# Side-chain changes in a minibinder against a carboxymuconolactone decarboxylase-like protein

The target was a carboxymuconolactone decarboxylase-like domain-containing protein from a Gammaproteobacteria bacterium, and the starting design was a 68-residue minibinder. All structures and binding outcomes here came from computation, not measurement.

Target sequence: MSLLQTVNPEQAEGKVDELYDTFKEAIGFIPNAFRLYSINPEMLEQHWQYLSYHINHPTLSGKLMVMIRLLVSTAQHCEYCININTHLLNKELGMAMAEIHAIKDDPDKAPLEPREKALLKYVVKATLDSNAVDKSDIDVLHESGCSDQEIFDALHHGARQVASDILFNAFKIENDF

Starting design: RKRKKTPDEEFLLRVARENRKRYGFLGAFKYVVFRSEAKKKGMSAEEFIDYAAEKGLKKLAEVLKELR

Folding the sequences together gives this model.
Amino acid sequence: MSLLQTVNPEQAEGKVDELYDTFKEAIGFIPNAFRLYSINPEMLEQHWQYLSYHINHPTLSGKLMVMIRLLVSTAQHCEYCININTHLLNKELGMAMAEIHAIKDDPDKAPLEPREKALLKYVVKATLDSNAVDKSDIDVLHESGCSDQEIFDALHHGARQVASDILFNAFKIENDF
Amino acid sequence: RKRKKTPDEEFLLRVARENRKRYGFLGAFKYVVFRSEAKKKGMSAEEFIDYAAEKGLKKLAEVLKELR
């Protein structure tokens, strides 16, 4: 499972048990990412609340969020996150594997509306080298129709993915499937 | 360790399974978002149905109506 002892579903209590039950109810298993966060129940709760906002983001698509996670995790070499986000794009969002491989090499090939493609490219650039982005990058995003909140939310999602990728790589979490 | 489920809980399990069947993992994760909020607020199944309609969750609301 992982190098650290996670909360066993059969022995989970309190808020961990409640969230585990809801995952089992809805998706049929408890993702190993959330098992890792359960080591600290307060961190599991905060992380889930964070993800919940982005899962139902008011103006940015779920497809964009999956692509942010995939491309950031590809750069971080996190096989767990590459595996689940590839599955989501391929099996649920209708992208062929060749298409998915192409956007890993060139985010400009992403099948997204222009403003969301601009956000994806920005997030990839900034998460690789945050000191390389500047006002001109923000101006491009504004001219593409992105609000300051959307720019912040997109990059924040990418940054939080880097943090998760570090944890998952360091503690050797296994793929769910 | 497993308790007997109430009729509301059994209904919502059927809803969750049908939602996953129709809308995959992406739909299932959306269900978890709204179901976990509903659980924190102590909503009954009827309150959750109203909540889904109020939030404009058309896909989930369809499943809820068909199975109720």

The binder lay against the target mainly through helix 2. At one end, its Phe25 sat among target Ile27, Phe29, His87, Leu88, Glu92 and Phe177, and the backbone of binder residues 25 and 26 hydrogen-bonded to target Glu92. Midway, binder Val32, Val33 and Ser36 met target Trp48. Binder Arg35 and Lys39 formed salt bridges with target Glu25, and binder Lys40 with target Glu45. From helix 1, binder Leu13, Ala16 and Arg20 reached target residues 25 to 27.

## Variant 1

Leu26Met, Leu57Asp, Lys58Leu and Leu64Val together ranked better than the start. Binder Leu26 had rested on target Leu88 and Leu93; the longer, flexible methionine reached target Gly62, Val66 and Leu93, keeping the backbone bond to Glu92. Binder Phe29 gained contact with target Phe34, while binder Lys39 lost its salt bridge. The other changed residues made no lasting target contact, so methionine was the likeliest contributor, though it was not tested alone. All four changes were carried forward.

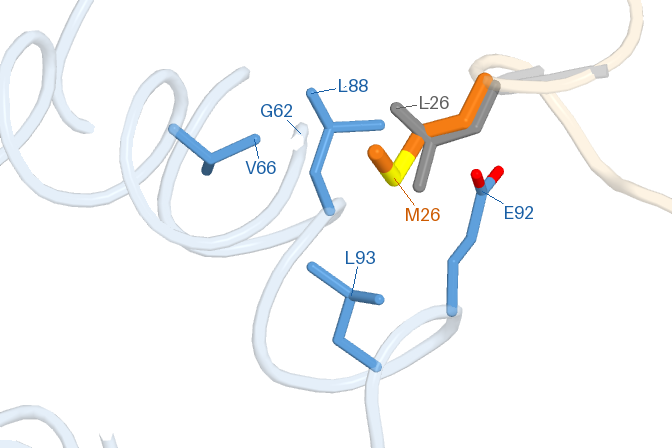
Leu26Met, with the old side chain gray, the new one orange, and target Gly62, Val66, Leu88, Glu92 and Leu93 blue. The close-ups each come from a single predicted structure, whose polar contacts are dashed; some don't hold up in repeat predictions, and the text doesn't count them.

## Variant 2

Arg1Tyr, Leu12Arg, Leu13Ile and Lys39Tyr ranked far below the best design so far. Binder Lys39 had lain against target Glu18 and hydrogen-bonded to target Thr22, and tyrosine did neither. Contacts at the other three positions changed little. A flexible, positive side chain may suit this acidic edge better than a rigid ring.

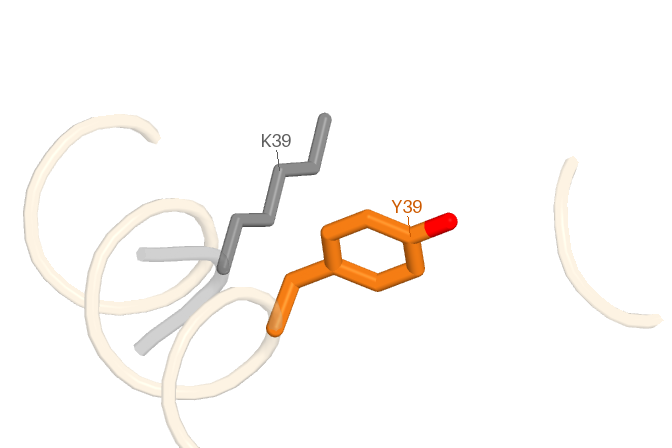
Lys39Tyr, with the old binder laid onto the new pose.

## Variant 3

Arg20Met, Phe25Leu and Arg35Glu were predicted to impair binding. Binder Met20 still touched target Ile27 but could not replace arginine's hydrogen bond to the target Ala26 backbone. Binder Leu25 lost target His87. At binder position 35, a salt bridge to target Glu25 gave way to two negative charges side by side, a plausible source of repulsion.

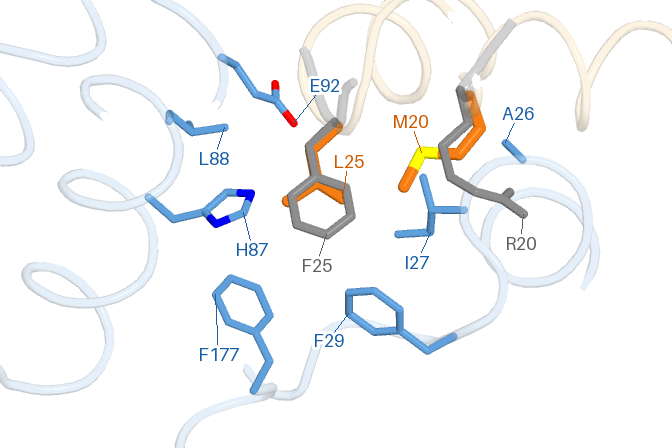
Phe25Leu and Arg20Met with target Ala26, Ile27, Phe29, His87, Leu88 and Phe177.

## Variant 4

With Arg1Ala, Gly24Ala, Phe25Tyr and Phe29Tyr, the design ranked far worse. It could not be placed reliably on the target, so its new contacts were unknown. Binder Phe29 had occupied a hydrophobic patch of target Phe23, Ile27, Phe34 and Trp48, where an added hydroxyl might lack a partner. Replacing the glycine just before helix 2 might also have strained the binder's loop.

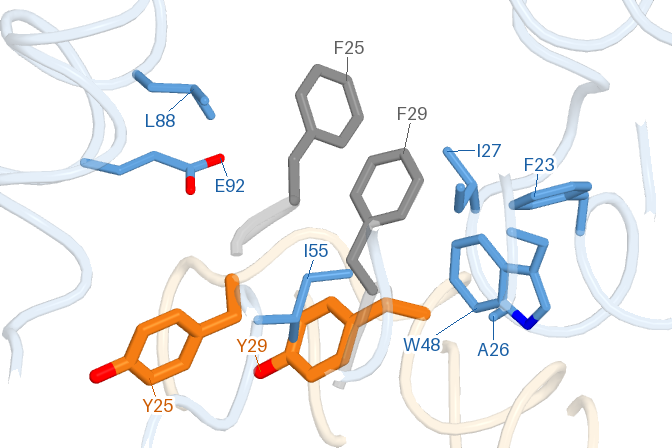
Phe25Tyr and Phe29Tyr laid onto the earlier pose, near target Phe23, Ile27, Trp48, Ile55 and Leu88.

## Variant 5

The set Tyr23Leu, Lys30Met, Tyr31Phe and Val33Ser was predicted to be strongly damaging. Without its hydroxyl, binder residue 31 lost its hydrogen bond and packing with target Glu25. Binder Ser33 gave up target Ile55 while hydrogen-bonding to target Ser52 and Asn56. Those new bonds apparently did not offset the losses, which included binder Arg35's salt bridge and binder Lys39's bond to target Thr22.

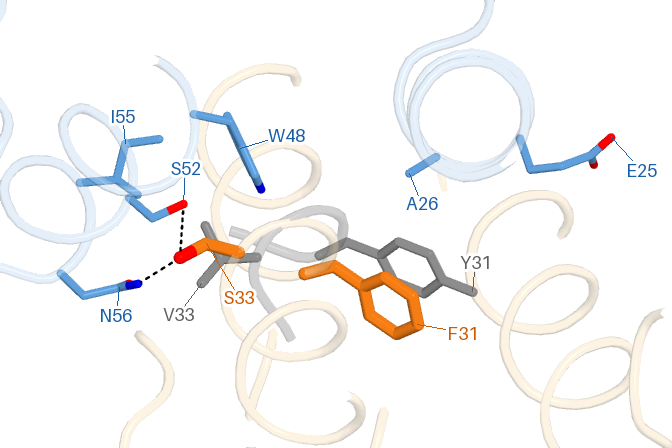
Val33Ser and Tyr31Phe with target Glu25, Ala26, Trp48, Ser52, Ile55 and Asn56.

## Variant 6

The combination of Leu13Glu, Val32Ala and Ser36Thr was predicted to improve binding. Binder Glu13 no longer touched target Glu25. Binder Ala32 kept target Trp48 but lost target Thr22 and Phe23, and binder Thr36 preserved the hydrogen bond to that tryptophan. Binder Arg20 gained a bond to the target Glu25 backbone.

The contacts, mostly losses, did not readily explain the gain. Alanine favors helices and might have let helix 2 settle more comfortably, but no change was isolated. All three were kept, making this the best design so far.

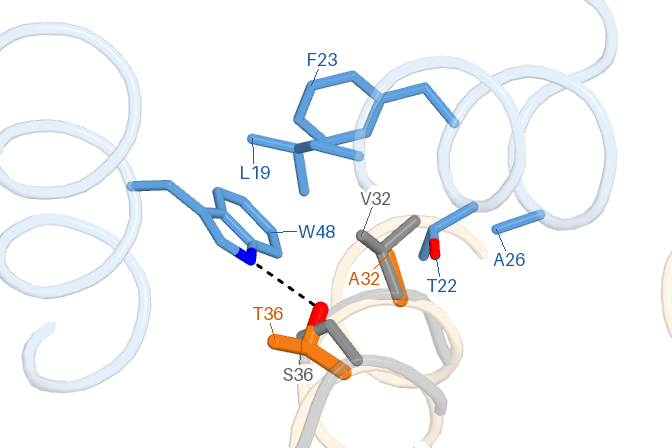
Val32Ala and Ser36Thr with target Leu19, Thr22, Phe23, Ala26 and Trp48.

## Variant 7

Phe29Met, Lys41Arg and Met43Leu left the ranking about the same and were not kept. Binder Met29 reached target Ile27, Phe34, Trp48 and Ile55 just as phenylalanine had, suggesting that this patch needs hydrophobic bulk more than a ring. The other two positions stayed off the interface.

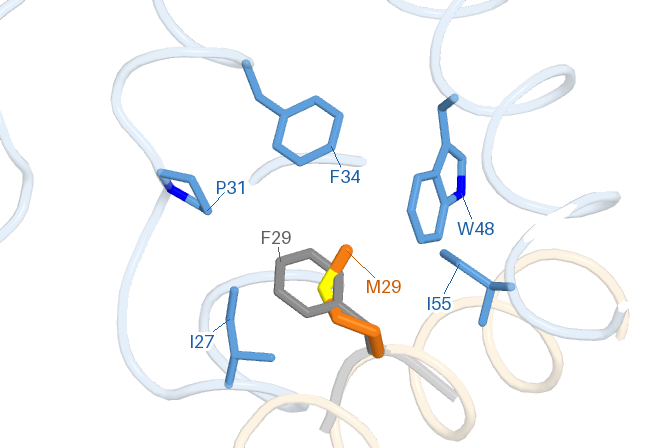
Phe29Met among target Ile27, Pro31, Phe34, Trp48 and Ile55.

## Variant 8

Leu12Gln, Arg20Lys, Phe25Tyr and Arg35Asn were predicted to be tolerated, with no gain to carry forward. Binder Lys20 lost arginine's bonds to the target backbone, and binder Asn35 traded the salt bridge for a hydrogen bond to target Thr22. Binder Gln12 added a bond to target Glu25, perhaps compensating. Binder Tyr25 retained the ring's contacts except target Ile84.

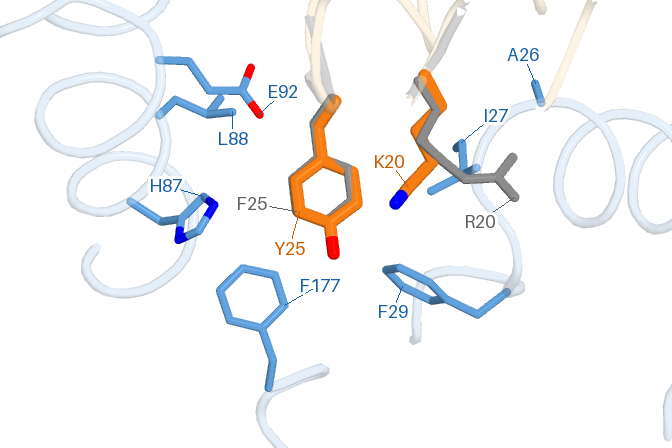
Phe25Tyr and Arg20Lys with target Ala26, Ile27, Phe29, His87, Leu88 and Phe177.

## Variant 9

A variant carrying Leu12Tyr, Ala16Tyr, Ala28Val and Lys40Ser ranked much lower. No dependable binding arrangement emerged. Binder Ala16 and Ala28 had sat directly against target Glu25 and Ile27 respectively, so larger side chains may have disturbed that close approach.

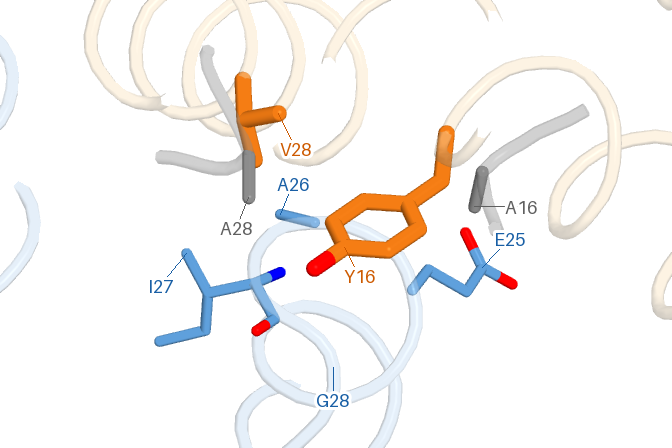
Ala16Tyr and Ala28Val beside target Glu25, Ala26, Ile27 and Gly28.

## Variant 10

Phe25Val, Lys30His, Phe34Asp and Asp57Asn ranked about level with the best design so far, which was retained. Binder Val25 kept only target Leu88 from the ring's broad packing, along with the backbone bond to target Glu92. Binder His30 settled against target Ile55 and hydrogen-bonded to target Asn56, both of which lysine had only grazed. That gain may have balanced the loss.

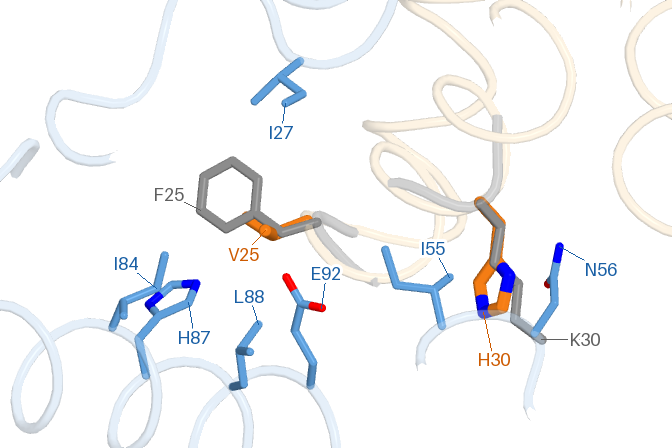
Phe25Val and Lys30His with target Ile27, Ile55, Asn56, Ile84, His87, Leu88 and Glu92.

## Variant 11

Glu10Gln, Phe11Leu and Val33Ala were predicted to be neutral and were not adopted. Binder Ala33 kept target Ser52 but lost target Trp48 and Ile55. Binder Thr36 and Lys30 picked up packing on those two residues, possibly filling in. Binder positions 10 and 11 made no lasting target contact.

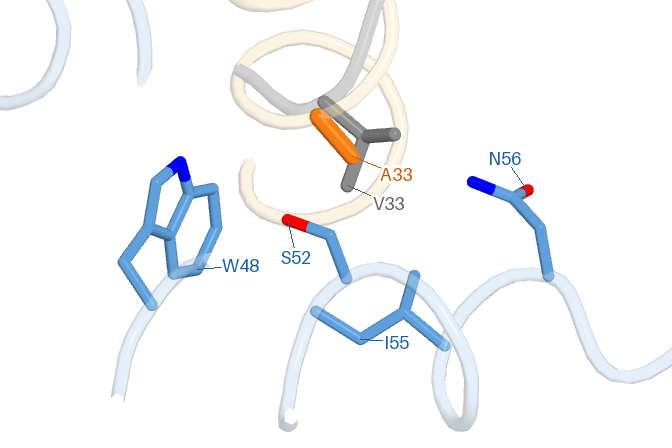
Val33Ala with target Trp48, Ser52, Ile55 and Asn56.

## Variant 12

Together, Gly24Lys, Lys30Asp, Tyr31Asn and Lys39Leu were predicted to impair binding severely. The binder's placement became uncertain. Its Tyr31 and Lys39 had hydrogen-bonded to target Glu25 and Thr22; asparagine has less reach than tyrosine, and leucine's side chain cannot form such bonds. Losing the loop glycine was another possible cause.

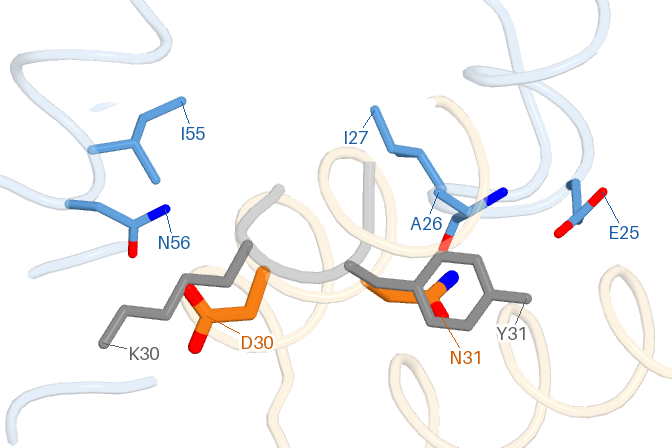
Tyr31Asn and Lys30Asp laid onto the earlier pose, near target Glu25, Ala26, Ile27, Ile55 and Asn56.

## Variant 13

Phe25Asn, Met26Gln and Thr36Trp ranked far worse, and the modelled complex was unreliable. Polar amides replaced the binder side chains that had covered target Val66, Ile84, Leu88 and Leu93, probably a poor match for that greasy surface. Tryptophan may also have been too large where binder Thr36 had bonded to target Trp48.

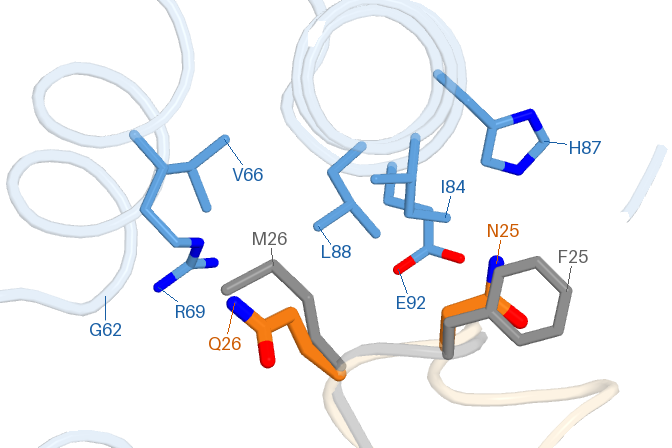
Phe25Asn and Met26Gln laid onto the earlier pose, near target Gly62, Val66, Ile84, His87, Leu88 and Glu92.

## Variant 14

After Ala16Ser, Tyr23Arg, Phe25Tyr and Lys40Arg, the ranking was essentially unchanged, and none was kept. Binder Ser16, still small, stayed against target Glu25 and added a bond to its backbone. Binder Tyr25 lost target Ile84, Leu88 and Phe177, though binder Met26 took up the leucine contact. Both new arginines only brushed the target.

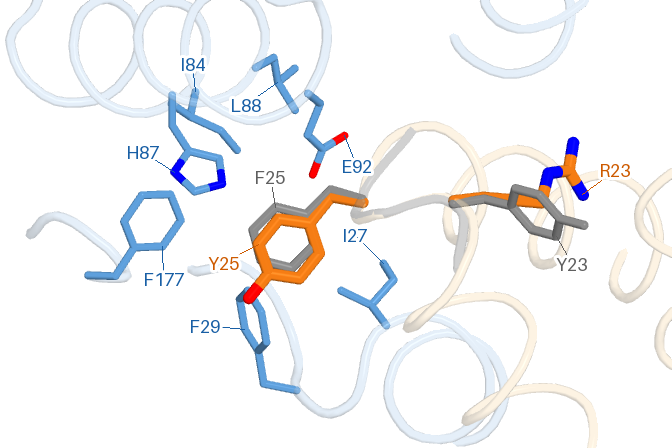
Phe25Tyr and Tyr23Arg with target Ile27, Phe29, Ile84, His87, Leu88, Glu92 and Phe177.

## Variant 15

Ala32Ser, Arg35Glu and Lys40Leu were predicted to be highly damaging. The new contacts could not be assigned with confidence. As in variant 3, an acid replaced the binder arginine paired with target Glu25, again suggesting repulsion. Serine also brought a polar group where binder Ala32 had met target Trp48.

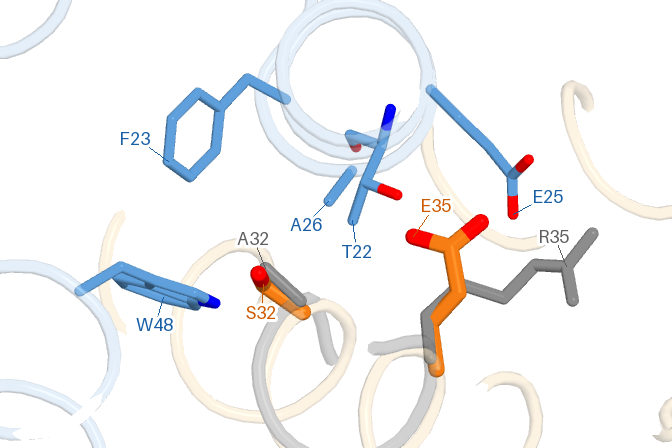
Ala32Ser and Arg35Glu laid onto the earlier pose, near target Thr22, Phe23, Glu25, Ala26 and Trp48.

## Variant 16

With Leu12Ala, Ala28Val and Lys40Tyr, the design ranked far lower. Binder Val28 touched target Ala26 as well as Ile27, and binder Tyr40 hydrogen-bonded to target Glu45. However, binder Phe25 lost target His87 and Phe177, and binder Met26 lost its backbone bond to target Glu92. The branched valine may have displaced the start of helix 2, which would also fit variant 9.

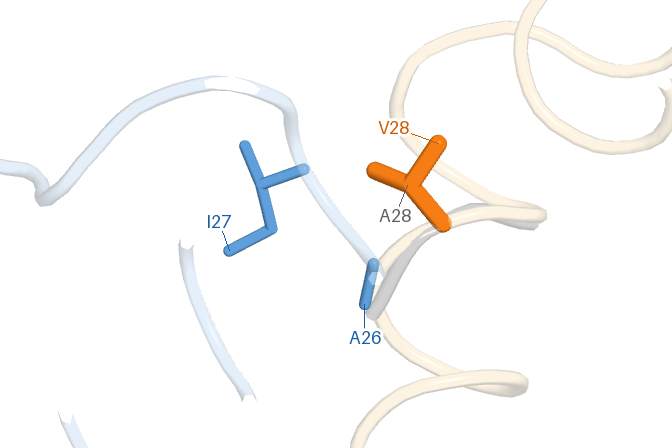
Ala28Val beside target Ala26 and Ile27.

## Variant 17

Ala16Tyr, Phe25Leu and Val33Ile ranked much worse. Binder Tyr16 spread across target residues 25 to 28 and bonded to the target Gly28 backbone, while binder Arg20 shifted a backbone bond from target Glu25 to Ile27. Binder Leu25 lost target Ile27, Ile84 and His87, and binder Ile33 kept valine's partners. Since a smaller residue at binder position 25 was tolerated in variant 10, crowding by tyrosine was a reasonable, unproven explanation.

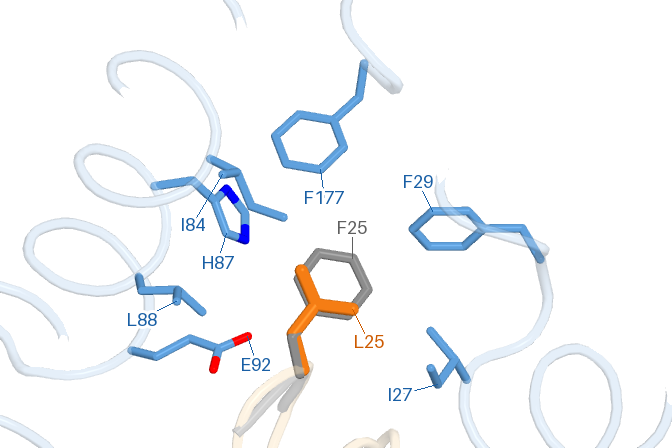
Phe25Leu among target Ile27, Phe29, Ile84, His87, Leu88, Glu92 and Phe177.

## Variant 18

Glu10Gln, Phe29Met and Val33Ala were predicted to be tolerated, ranking about the same, and were not kept. Binder Met29 again preserved the ring's partners, while binder Ala33 lost target Ile55, which binder Lys30 picked up. As in variant 7, binder Phe25 lost target His87 and Phe177 without an evident net cost.

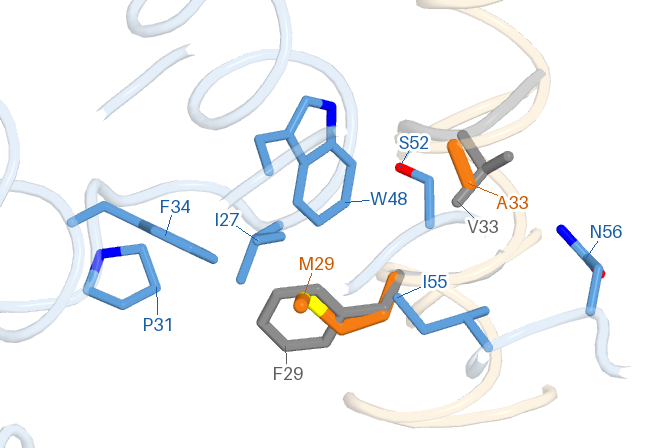
Phe29Met and Val33Ala with target Ile27, Phe34, Trp48, Ser52 and Ile55.

## The final design

Variant 6 was the best overall and ranked far above the start, with a confidently predicted interface. It carried Leu13Glu, Leu26Met, Val32Ala, Ser36Thr, Leu57Asp, Lys58Leu and Leu64Val.

Final sequence: RKRKKTPDEEFLERVARENRKRYGFMGAFKYAVFRTEAKKKGMSAEEFIDYAAEKGDLKLAEVVKELR

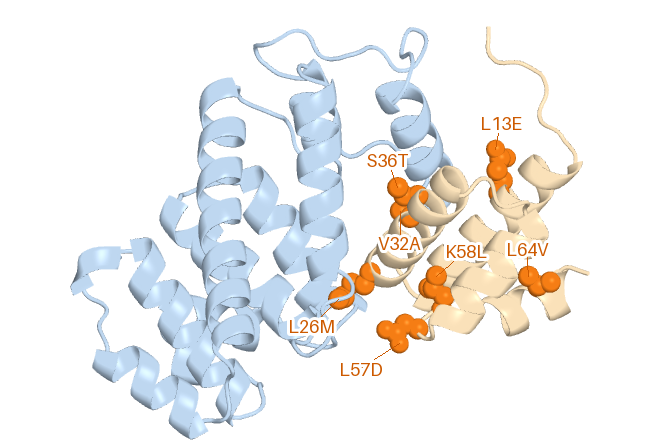
The whole final complex, with the target pale blue, the binder pale orange and the side chains that differ from the start as orange spheres.

## What this target wants from a binder

Because changes came in groups, preferences at single positions are inferences. The predictions favor a hydrophobic face on helix 2, with the backbone of binder residues 25 and 26 bonded to target Glu92. That face had phenylalanine at 25, methionine at 26 reaching target Val66 and Leu93, and phenylalanine or methionine at 29. Tyrosine or valine at 25 was tolerated in some combinations.

Where the chains approach closely, the predictions favor small binder residues: alanine or serine at 16, alanine at 28 and, around target Trp48, alanine at 32, valine or alanine at 33 and a hydrogen-bonding threonine at 36. Along target residues 18 to 26, they favor the polar contacts of binder Arg20, Tyr31, Arg35 and Lys39, although Lys20 and Asn35 were tolerated alongside Gln12.

They disfavor combinations that put an acid at binder position 35, add bulk at 16 or 28, put polar amides at 25 and 26 with tryptophan at 36, or replace binder Gly24, Tyr31 or Lys39. Added contacts did not reliably improve predicted binding when established ones were lost along the way.